# Interface mutations in an antibody Fv designed against a bacterial plasmid stabilization protein

Plasmid stabilization protein (target): MTDSAEQDLVDIWCFIAQDNRRAASKLIREIEGRFATVQAHPEIGPRRERLAPGLRAHFHRDYVLYYLFTDEEVIIVRVVHGARDVRALTFDEGTQ

Starting Fv: VH: EVQLVQSGAEVKKPGESLKISCKGSGYNVTEYRMGWVRQMPGKGLEWMGIIRLRHGISRYSPSFQGQVTISADKSITTAYLQWSSLKASDTAMYYCARIGSILQPKDNMLWGQGTLVTVSS VL: DIVMTQTPLSSPVTLGQPASISCRSSQSLPEFLDRSLLSWLQQRPGQPPRLLIYEASKRASGVPDRFSGSGAGTDFTLKISRVEAEDVGVYYCMQQFYFPYTFGGGTKVEIK

Predicted complex (target, then binder):
Amino acid sequence: MTDSAEQDLVDIWCFIAQDNRRAASKLIREIEGRFATVQAHPEIGPRRERLAPGLRAHFHRDYVLYYLFTDEEVIIVRVVHGARDVRALTFDEGTQ
Amino acid sequence: EVQLVQSGAEVKKPGESLKISCKGSGYNVTEYRMGWVRQMPGKGLEWMGIIRLRHGISRYSPSFQGQVTISADKSITTAYLQWSSLKASDTAMYYCARIGSILQPKDNMLWGQGTLVTVSS
Amino acid sequence: DIVMTQTPLSSPVTLGQPASISCRSSQSLPEFLDRSLLSWLQQRPGQPPRLLIYEASKRASGVPDRFSGSGAGTDFTLKISRVEAEDVGVYYCMQQFYFPYTFGGGTKVEIK
């Protein structure tokens, strides 16, 4: 999981927690649970090559988990609300 | 013993390149983040950026973006901080620090001993 | 960026007396997943920083129980119940909620 993806989770949590802190935390734990699904079956997510080379998507409720994978691991690079304009986002994973 | 060991002090001239290192040992280095922190002479602490050794992906504080390169070599559990062209204003003490993930229950920070970088003509 | 404001800037203290250091954030630091990502560091003269308190109130390993942390939201406090000579140095609060992570400006504790 990248630091950008972790910050995305904090941002999502903060937005919801203004009204319902317990629901915000539950959602973050649900999204975290989806990492195991993506890790087990990384190839099943739709390709999003237009956003970044090799990028795939996994959906949970109104949120999209964008990820890359190798033979050895899965990297969650961003977590965004599905209504957000992702063209403005950076998927600059692996470029140091 | 859990520790972060940094490379030794450096004396450089403006325009020279430099790469300093921080080696972690005694823990599973892939479970933590590594950060670089600057302390200018007589001043406080500033985060420069963070990196995950597991995948080598870094994130920079805005004021340091494009000014330095943070990288890692997972095979020797080492993070690096490097400048392509040093300035006199880069004279400072540089610390590495181990920090936990926001999703992990453990959040035990650990600091290296520091690397003094002096840049003067 | 979240600005962390520490007071006082300098805290001269008689040996054996208490010291109290305040840290205020420019925006709320809520408990993310029941964790307060606010830390206190000690930097003794000529030494690297050392973690004292994590999650606002938890003492790091090897830290004496005369150090305690408290607070939530925007207001956090580090207390030293009885200052000893070895407690001389600069103390920093640090937040890890929102990148870039930021430190307070520091509070110098010294014996008068």

The site comprises the target's N-terminus, the helical stretches Asp3–Cys14 and Arg21–Glu32, and strand and loop residues around Glu73 and Glu93. Numbering is sequential along each chain, and residues marked heavy-chain or light-chain belong to the Fv. Each variant is compared with the parent sequence, the best design up to that point. All structures and binding effects are computed and await experimental confirmation.

## CDR-L3, CDR-H2 and neighboring loops

Light-chain Phe99His replaces a residue whose backbone hydrogen-bonds to target Gln7. This variant is predicted to bind more avidly than the parent sequence and is carried forward. Histidine keeps that bond and also lies against target Asp3 and Gln7, polar neighbors that probably suit its smaller, polar ring.

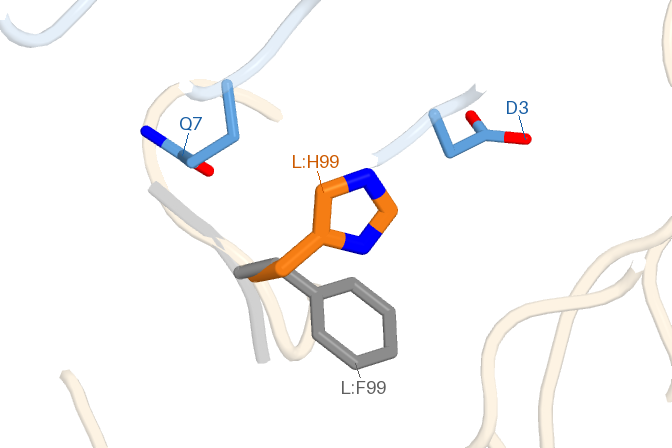
Light-chain Phe99His beside target Asp3 and Gln7, with the old side chain gray, the new one orange and target residues blue. Only one of the repeated predictions is pictured each time, with dashes for its possible hydrogen bonds; some don't hold up in repeat predictions, and the text doesn't count them.

Heavy-chain Ile57Phe + Ser58Lys + Ile102Val alters residues that respectively touch target Thr2 and Ile75, pair with the Gly94 backbone, and contact Glu6. The combination is expected to strengthen binding and joins the parent sequence. Phenylalanine spreads over target Thr2 and Asp92–Gly94, lysine lies against Glu93 and pairs with its backbone, and valine still meets Glu6. Broader coverage of the target loop may explain the gain, although no mutation is isolated.

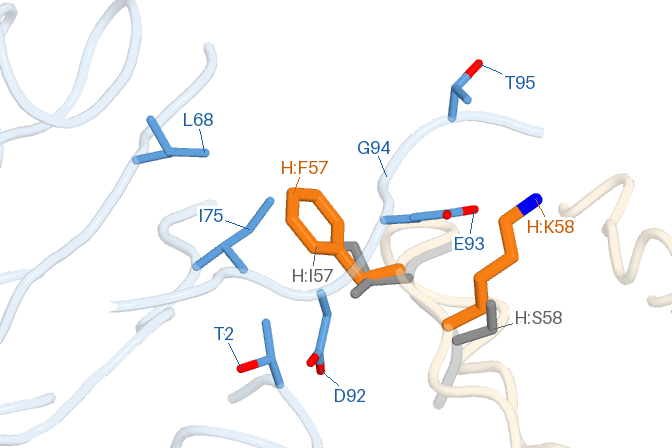
Heavy-chain Ile57Phe + Ser58Lys with target Thr2, Leu68, Ile75 and Asp92–Thr95.

Light-chain Leu33Asn changes a side chain resting on target Ser25 and Ile28. By the model's reckoning, the variant is a weaker binder than the parent sequence. Asparagine hydrogen-bonds to target Trp13 and Ser25, which apparently does not repay the lost nonpolar contact with Ile28.

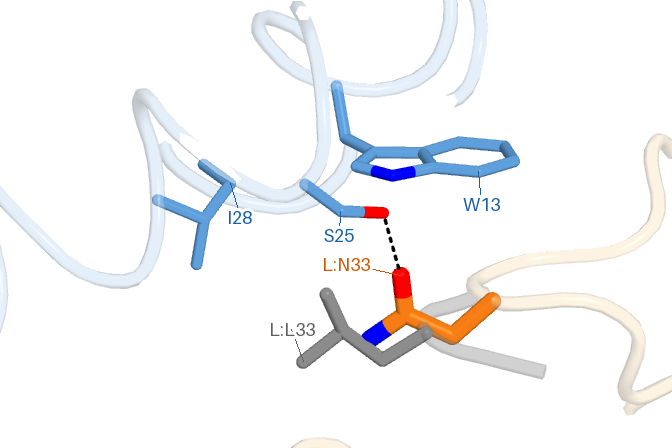
Light-chain Leu33Asn with target Trp13, Ser25 and Ile28.

Heavy-chain Arg52Asn replaces an arginine that forms salt bridges with target Asp3 and Glu6, touches Met1 and hydrogen-bonds to its backbone. Relative to the parent sequence, the variant is predicted to bind worse. Asparagine only grazes target Met1, presumably being too short, and lacking the charge, to engage the acidic pair.

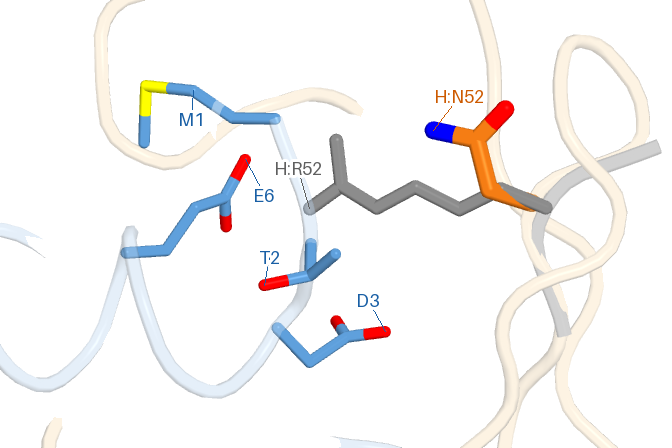
Heavy-chain Arg52Asn with target Met1, Thr2, Asp3 and Glu6.

## Along the target's first helix

Light-chain Tyr98Lys exchanges a ring in marginal contact with target Gln7, Asp11 and Cys14. In the model, it seems to leave complex formation unaffected, and the parent sequence stands. Lysine forms a salt bridge with target Asp11, whose benefit may be offset by the cost of drawing both charges out of water.

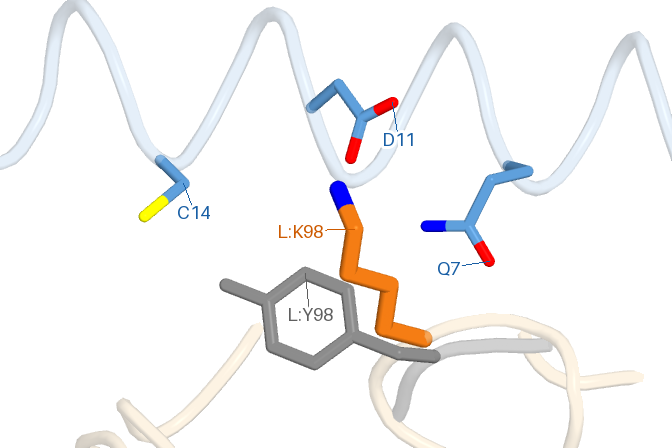
Light-chain Tyr98Lys with target Gln7, Asp11 and Cys14.

Light-chain Phe32Leu alters a residue seated against target Leu9, Val10 and Trp13. The variant is expected to bind far less avidly than the parent sequence. Leucine reaches target Val10 and Trp13 but not Leu9, and light-chain Leu33 loses target Ile28. This hydrophobic patch appears to need the larger, flat ring.

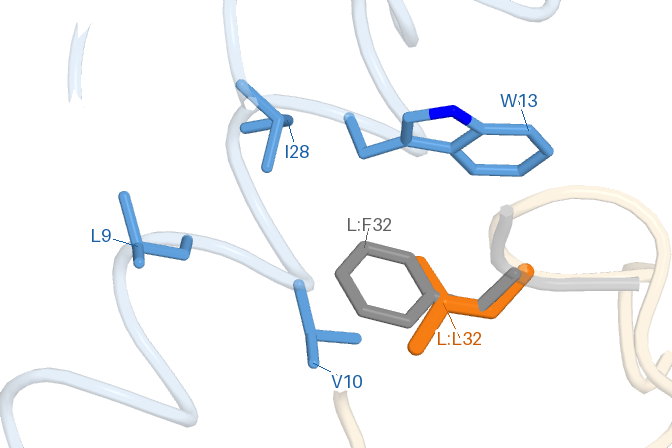
Light-chain Phe32Leu with target Leu9, Val10, Trp13 and Ile28.

Light-chain His99Tyr replaces the histidine lying against target Asp3 and Gln7. This Fv is predicted to bind less avidly than the parent sequence. Tyrosine retains only the backbone bond to target Gln7, and heavy-chain Arg59 loses its hydrogen bond to target Ser4. The resemblance to the original phenylalanine suggests that six-membered rings fit less well here.

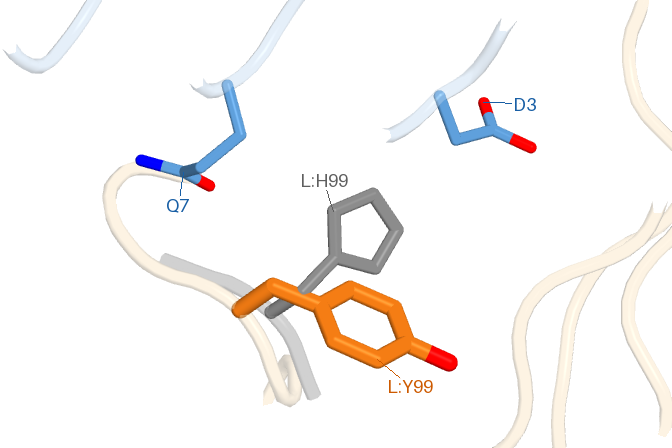
Light-chain His99Tyr with target Asp3 and Gln7.

## CDR-H2 and the target's chain ends

Heavy-chain Arg52Ser returns to the arginine that engages target Met1, Asp3 and Glu6. The mutation is expected to weaken binding. Serine makes no lasting target contact, and heavy-chain Lys58 and Arg59 lose hydrogen bonds. As with asparagine, lost reach and charge are the likely cause.

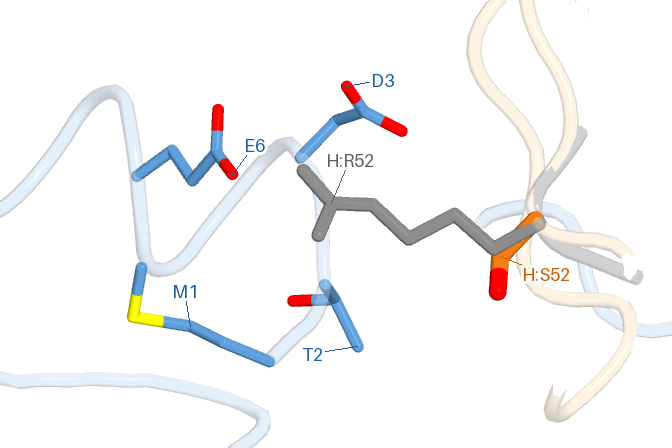
Heavy-chain Arg52Ser with target Met1, Thr2, Asp3 and Glu6.

Heavy-chain Ile50His changes a residue that just brushes target Asp3. By the model's reckoning, the variant is a much weaker binder than the parent sequence. Histidine hydrogen-bonds to target Asp3, but heavy-chain Arg52 loses its salt bridge to that residue, and heavy-chain His55 its bond to target Met1. The new contact seems to displace more valuable ones.

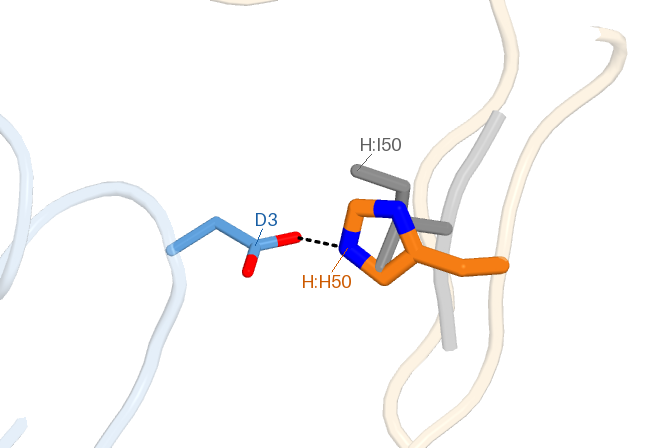
Heavy-chain Ile50His with target Asp3.

Heavy-chain Arg52Lys + heavy-chain Arg54His + light-chain Pro30Thr alters, respectively, the partner of target Met1, Asp3 and Glu6, a salt bridge to Glu73, and a contact with Trp13. Relative to the parent sequence, the variant is predicted to bind far worse. Lysine merely skims target Met1, histidine hydrogen-bonds to Glu73, and threonine still touches Trp13. Positive charge alone may not substitute for arginine's forked head group, although the mutations cannot be judged separately.

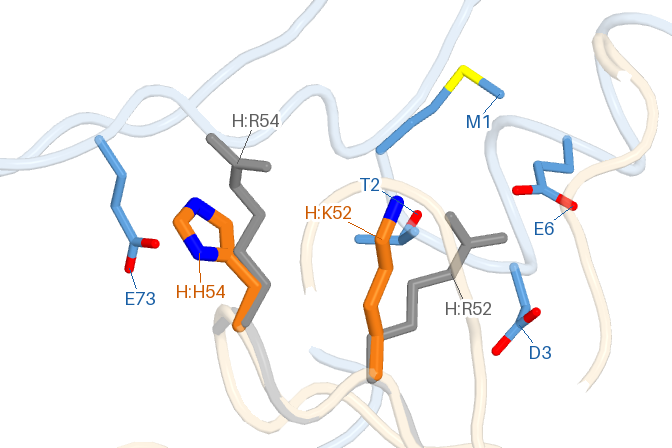
Heavy-chain Arg52Lys + Arg54His with target Met1, Asp3, Glu6 and Glu73.

Heavy-chain Gly56His + heavy-chain Lys58Tyr + light-chain His99Asn replaces a glycine near target Glu93–Thr95, the backbone partner of Glu93, and the ring against Asp3 and Gln7. In the model, the combination seems to strongly disfavor complex formation. No reliable bound arrangement emerges, so contacts cannot explain the result.

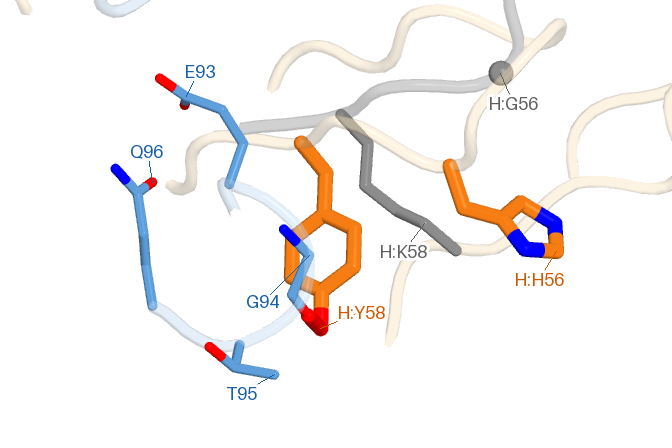
Heavy-chain Gly56His + Lys58Tyr with target Glu93, Gly94, Thr95 and Gln96.

## Around target Asp3, Val10 and Glu73

Heavy-chain Arg33Gly + heavy-chain Arg59Gly + light-chain Phe97Tyr spans both chains. The first arginine bridges to target Asp3 and Glu6, the second meets Asp3 and Ser4, and the phenylalanine touches Val10 and Cys14 while its backbone bonds to Gln7. The variant is expected to bind less avidly than the parent sequence. These positions keep only faint contacts with target Asp3 and Val10. Removing positive charge beside the acidic residues plausibly contributes, but the tyrosine may too.

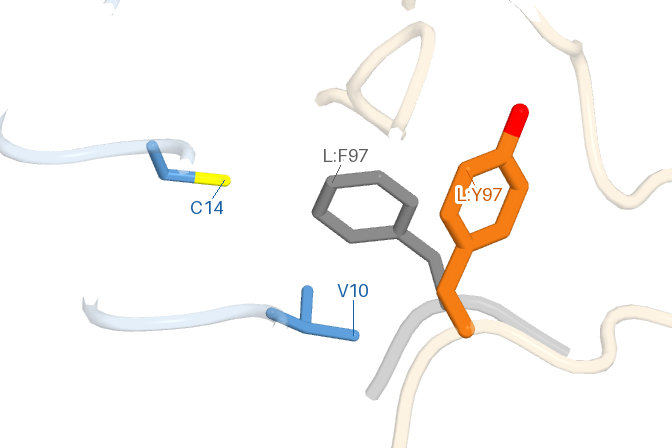
Light-chain Phe97Tyr with target Val10 and Cys14.

Heavy-chain Arg54Tyr replaces the salt-bridge partner of target Glu73. This Fv is predicted to bind less avidly than the parent sequence. Tyrosine rests against the glutamate without complementing its charge, a likely cost, and heavy-chain Lys58 loses its backbone bond to target Glu93.

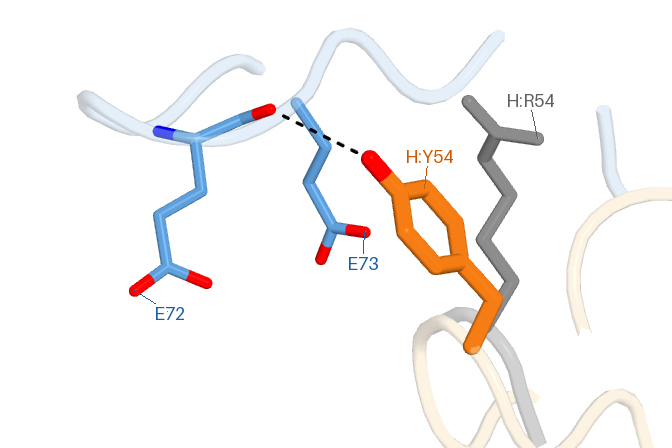
Heavy-chain Arg54Tyr with target Glu72 and Glu73.

Light-chain Phe97Leu exchanges the ring that contacts target Val10 and Cys14. The mutation is expected to strengthen binding and enters the parent sequence. Leucine keeps the contact with target Val10 and the backbone bond to Gln7. Light-chain Pro30 shifts from target Trp13 to Cys14, and light-chain Tyr98 settles against target Val10, suggesting that the smaller side chain lets its neighbors close in.

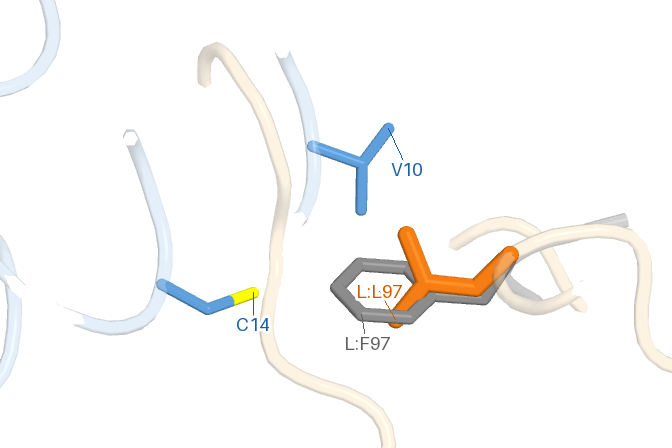
Light-chain Phe97Leu with target Val10 and Cys14.

## CDR-H2 and CDR-H3

Heavy-chain His55Tyr + Gly56Gln + Val102Asn changes a histidine that bonds to the target's Met1 backbone and touches Thr2 and Ile75, a glycine near Glu93–Thr95, and a valine grazing Glu6 and Val10. By the model's reckoning, the variant is a far weaker binder than the parent sequence. Tyrosine bonds to target Glu73 instead, the other new residues make little contact, and heavy-chain Arg52 loses its salt bridges. Together the mutations probably pull CDR-H2 off the target's N-terminus.

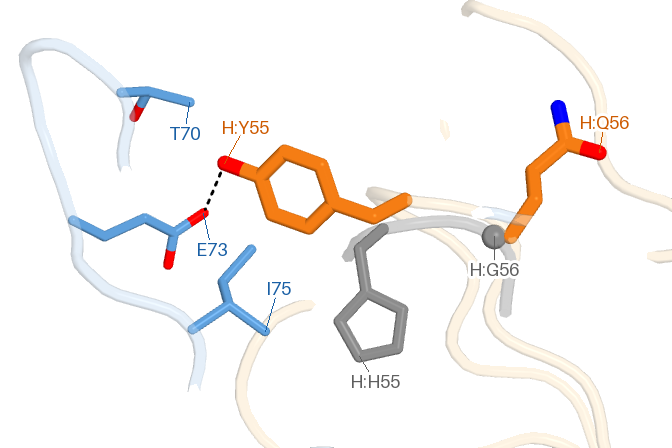
Heavy-chain His55Tyr + Gly56Gln with target Thr70, Glu73 and Ile75, the old binder superimposed on the new pose.

Heavy-chain Val102Ala shortens the side chain lightly touching target Glu6 and Val10. The variant is predicted to bind about as well as the parent sequence, which is retained. Alanine lies against target Glu6 and hydrogen-bonds to it through its own backbone, so valine's extra bulk appears dispensable.

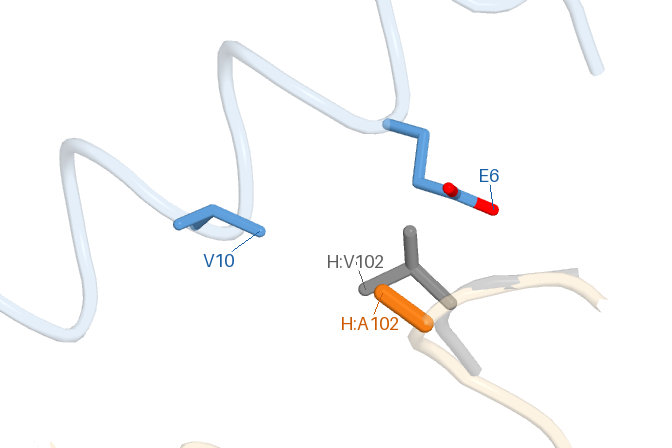
Heavy-chain Val102Ala with target Glu6 and Val10.

## The whole interface

The best design carries heavy-chain Ile57Phe + Ser58Lys + Ile102Val and light-chain Phe97Leu + Phe99His. It is predicted to bind far better than the starting Fv, with moderate confidence in the modelled interface.

Best Fv: VH: EVQLVQSGAEVKKPGESLKISCKGSGYNVTEYRMGWVRQMPGKGLEWMGIIRLRHGFKRYSPSFQGQVTISADKSITTAYLQWSSLKASDTAMYYCARIGSVLQPKDNMLWGQGTLVTVSS VL: DIVMTQTPLSSPVTLGQPASISCRSSQSLPEFLDRSLLSWLQQRPGQPPRLLIYEASKRASGVPDRFSGSGAGTDFTLKISRVEAEDVGVYYCMQQLYHPYTFGGGTKVEIK

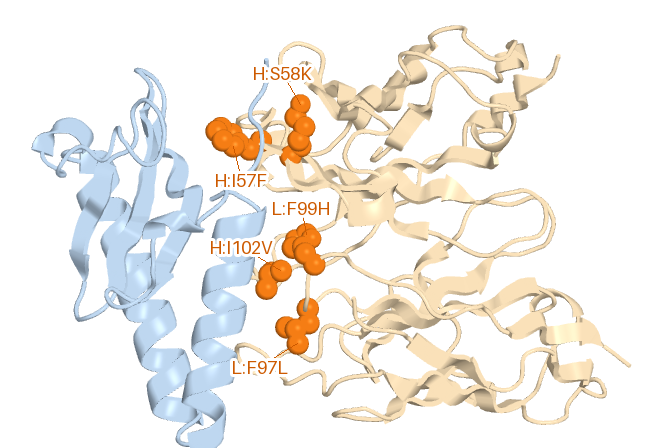
The final complex, with the target pale blue, the binder pale orange and side chains that differ from the start as orange spheres.

The predictions favor arginines facing the target's acidic residues: heavy-chain Arg52 at target Asp3 and Glu6, heavy-chain Arg54 at target Glu73 and, less certainly, heavy-chain Arg33 and Arg59 near target Asp3. Combined mutations also support heavy-chain His55 at the target's N-terminus and heavy-chain Phe57 and Lys58 along its Glu93 loop.

On the hydrophobic helical face, the predictions favor an aromatic ring at light-chain position 32 and leucines at light-chain positions 33 and 97, with light-chain His99 at the polar end. Light-chain position 98 tolerates lysine, and heavy-chain position 102 tolerates alanine. The predictions disfavor shortening heavy-chain Arg52, shrinking light-chain Phe32, and adding hydrogen bonds at the expense of existing salt bridges or nonpolar contacts, as with heavy-chain Ile50His and light-chain Leu33Asn.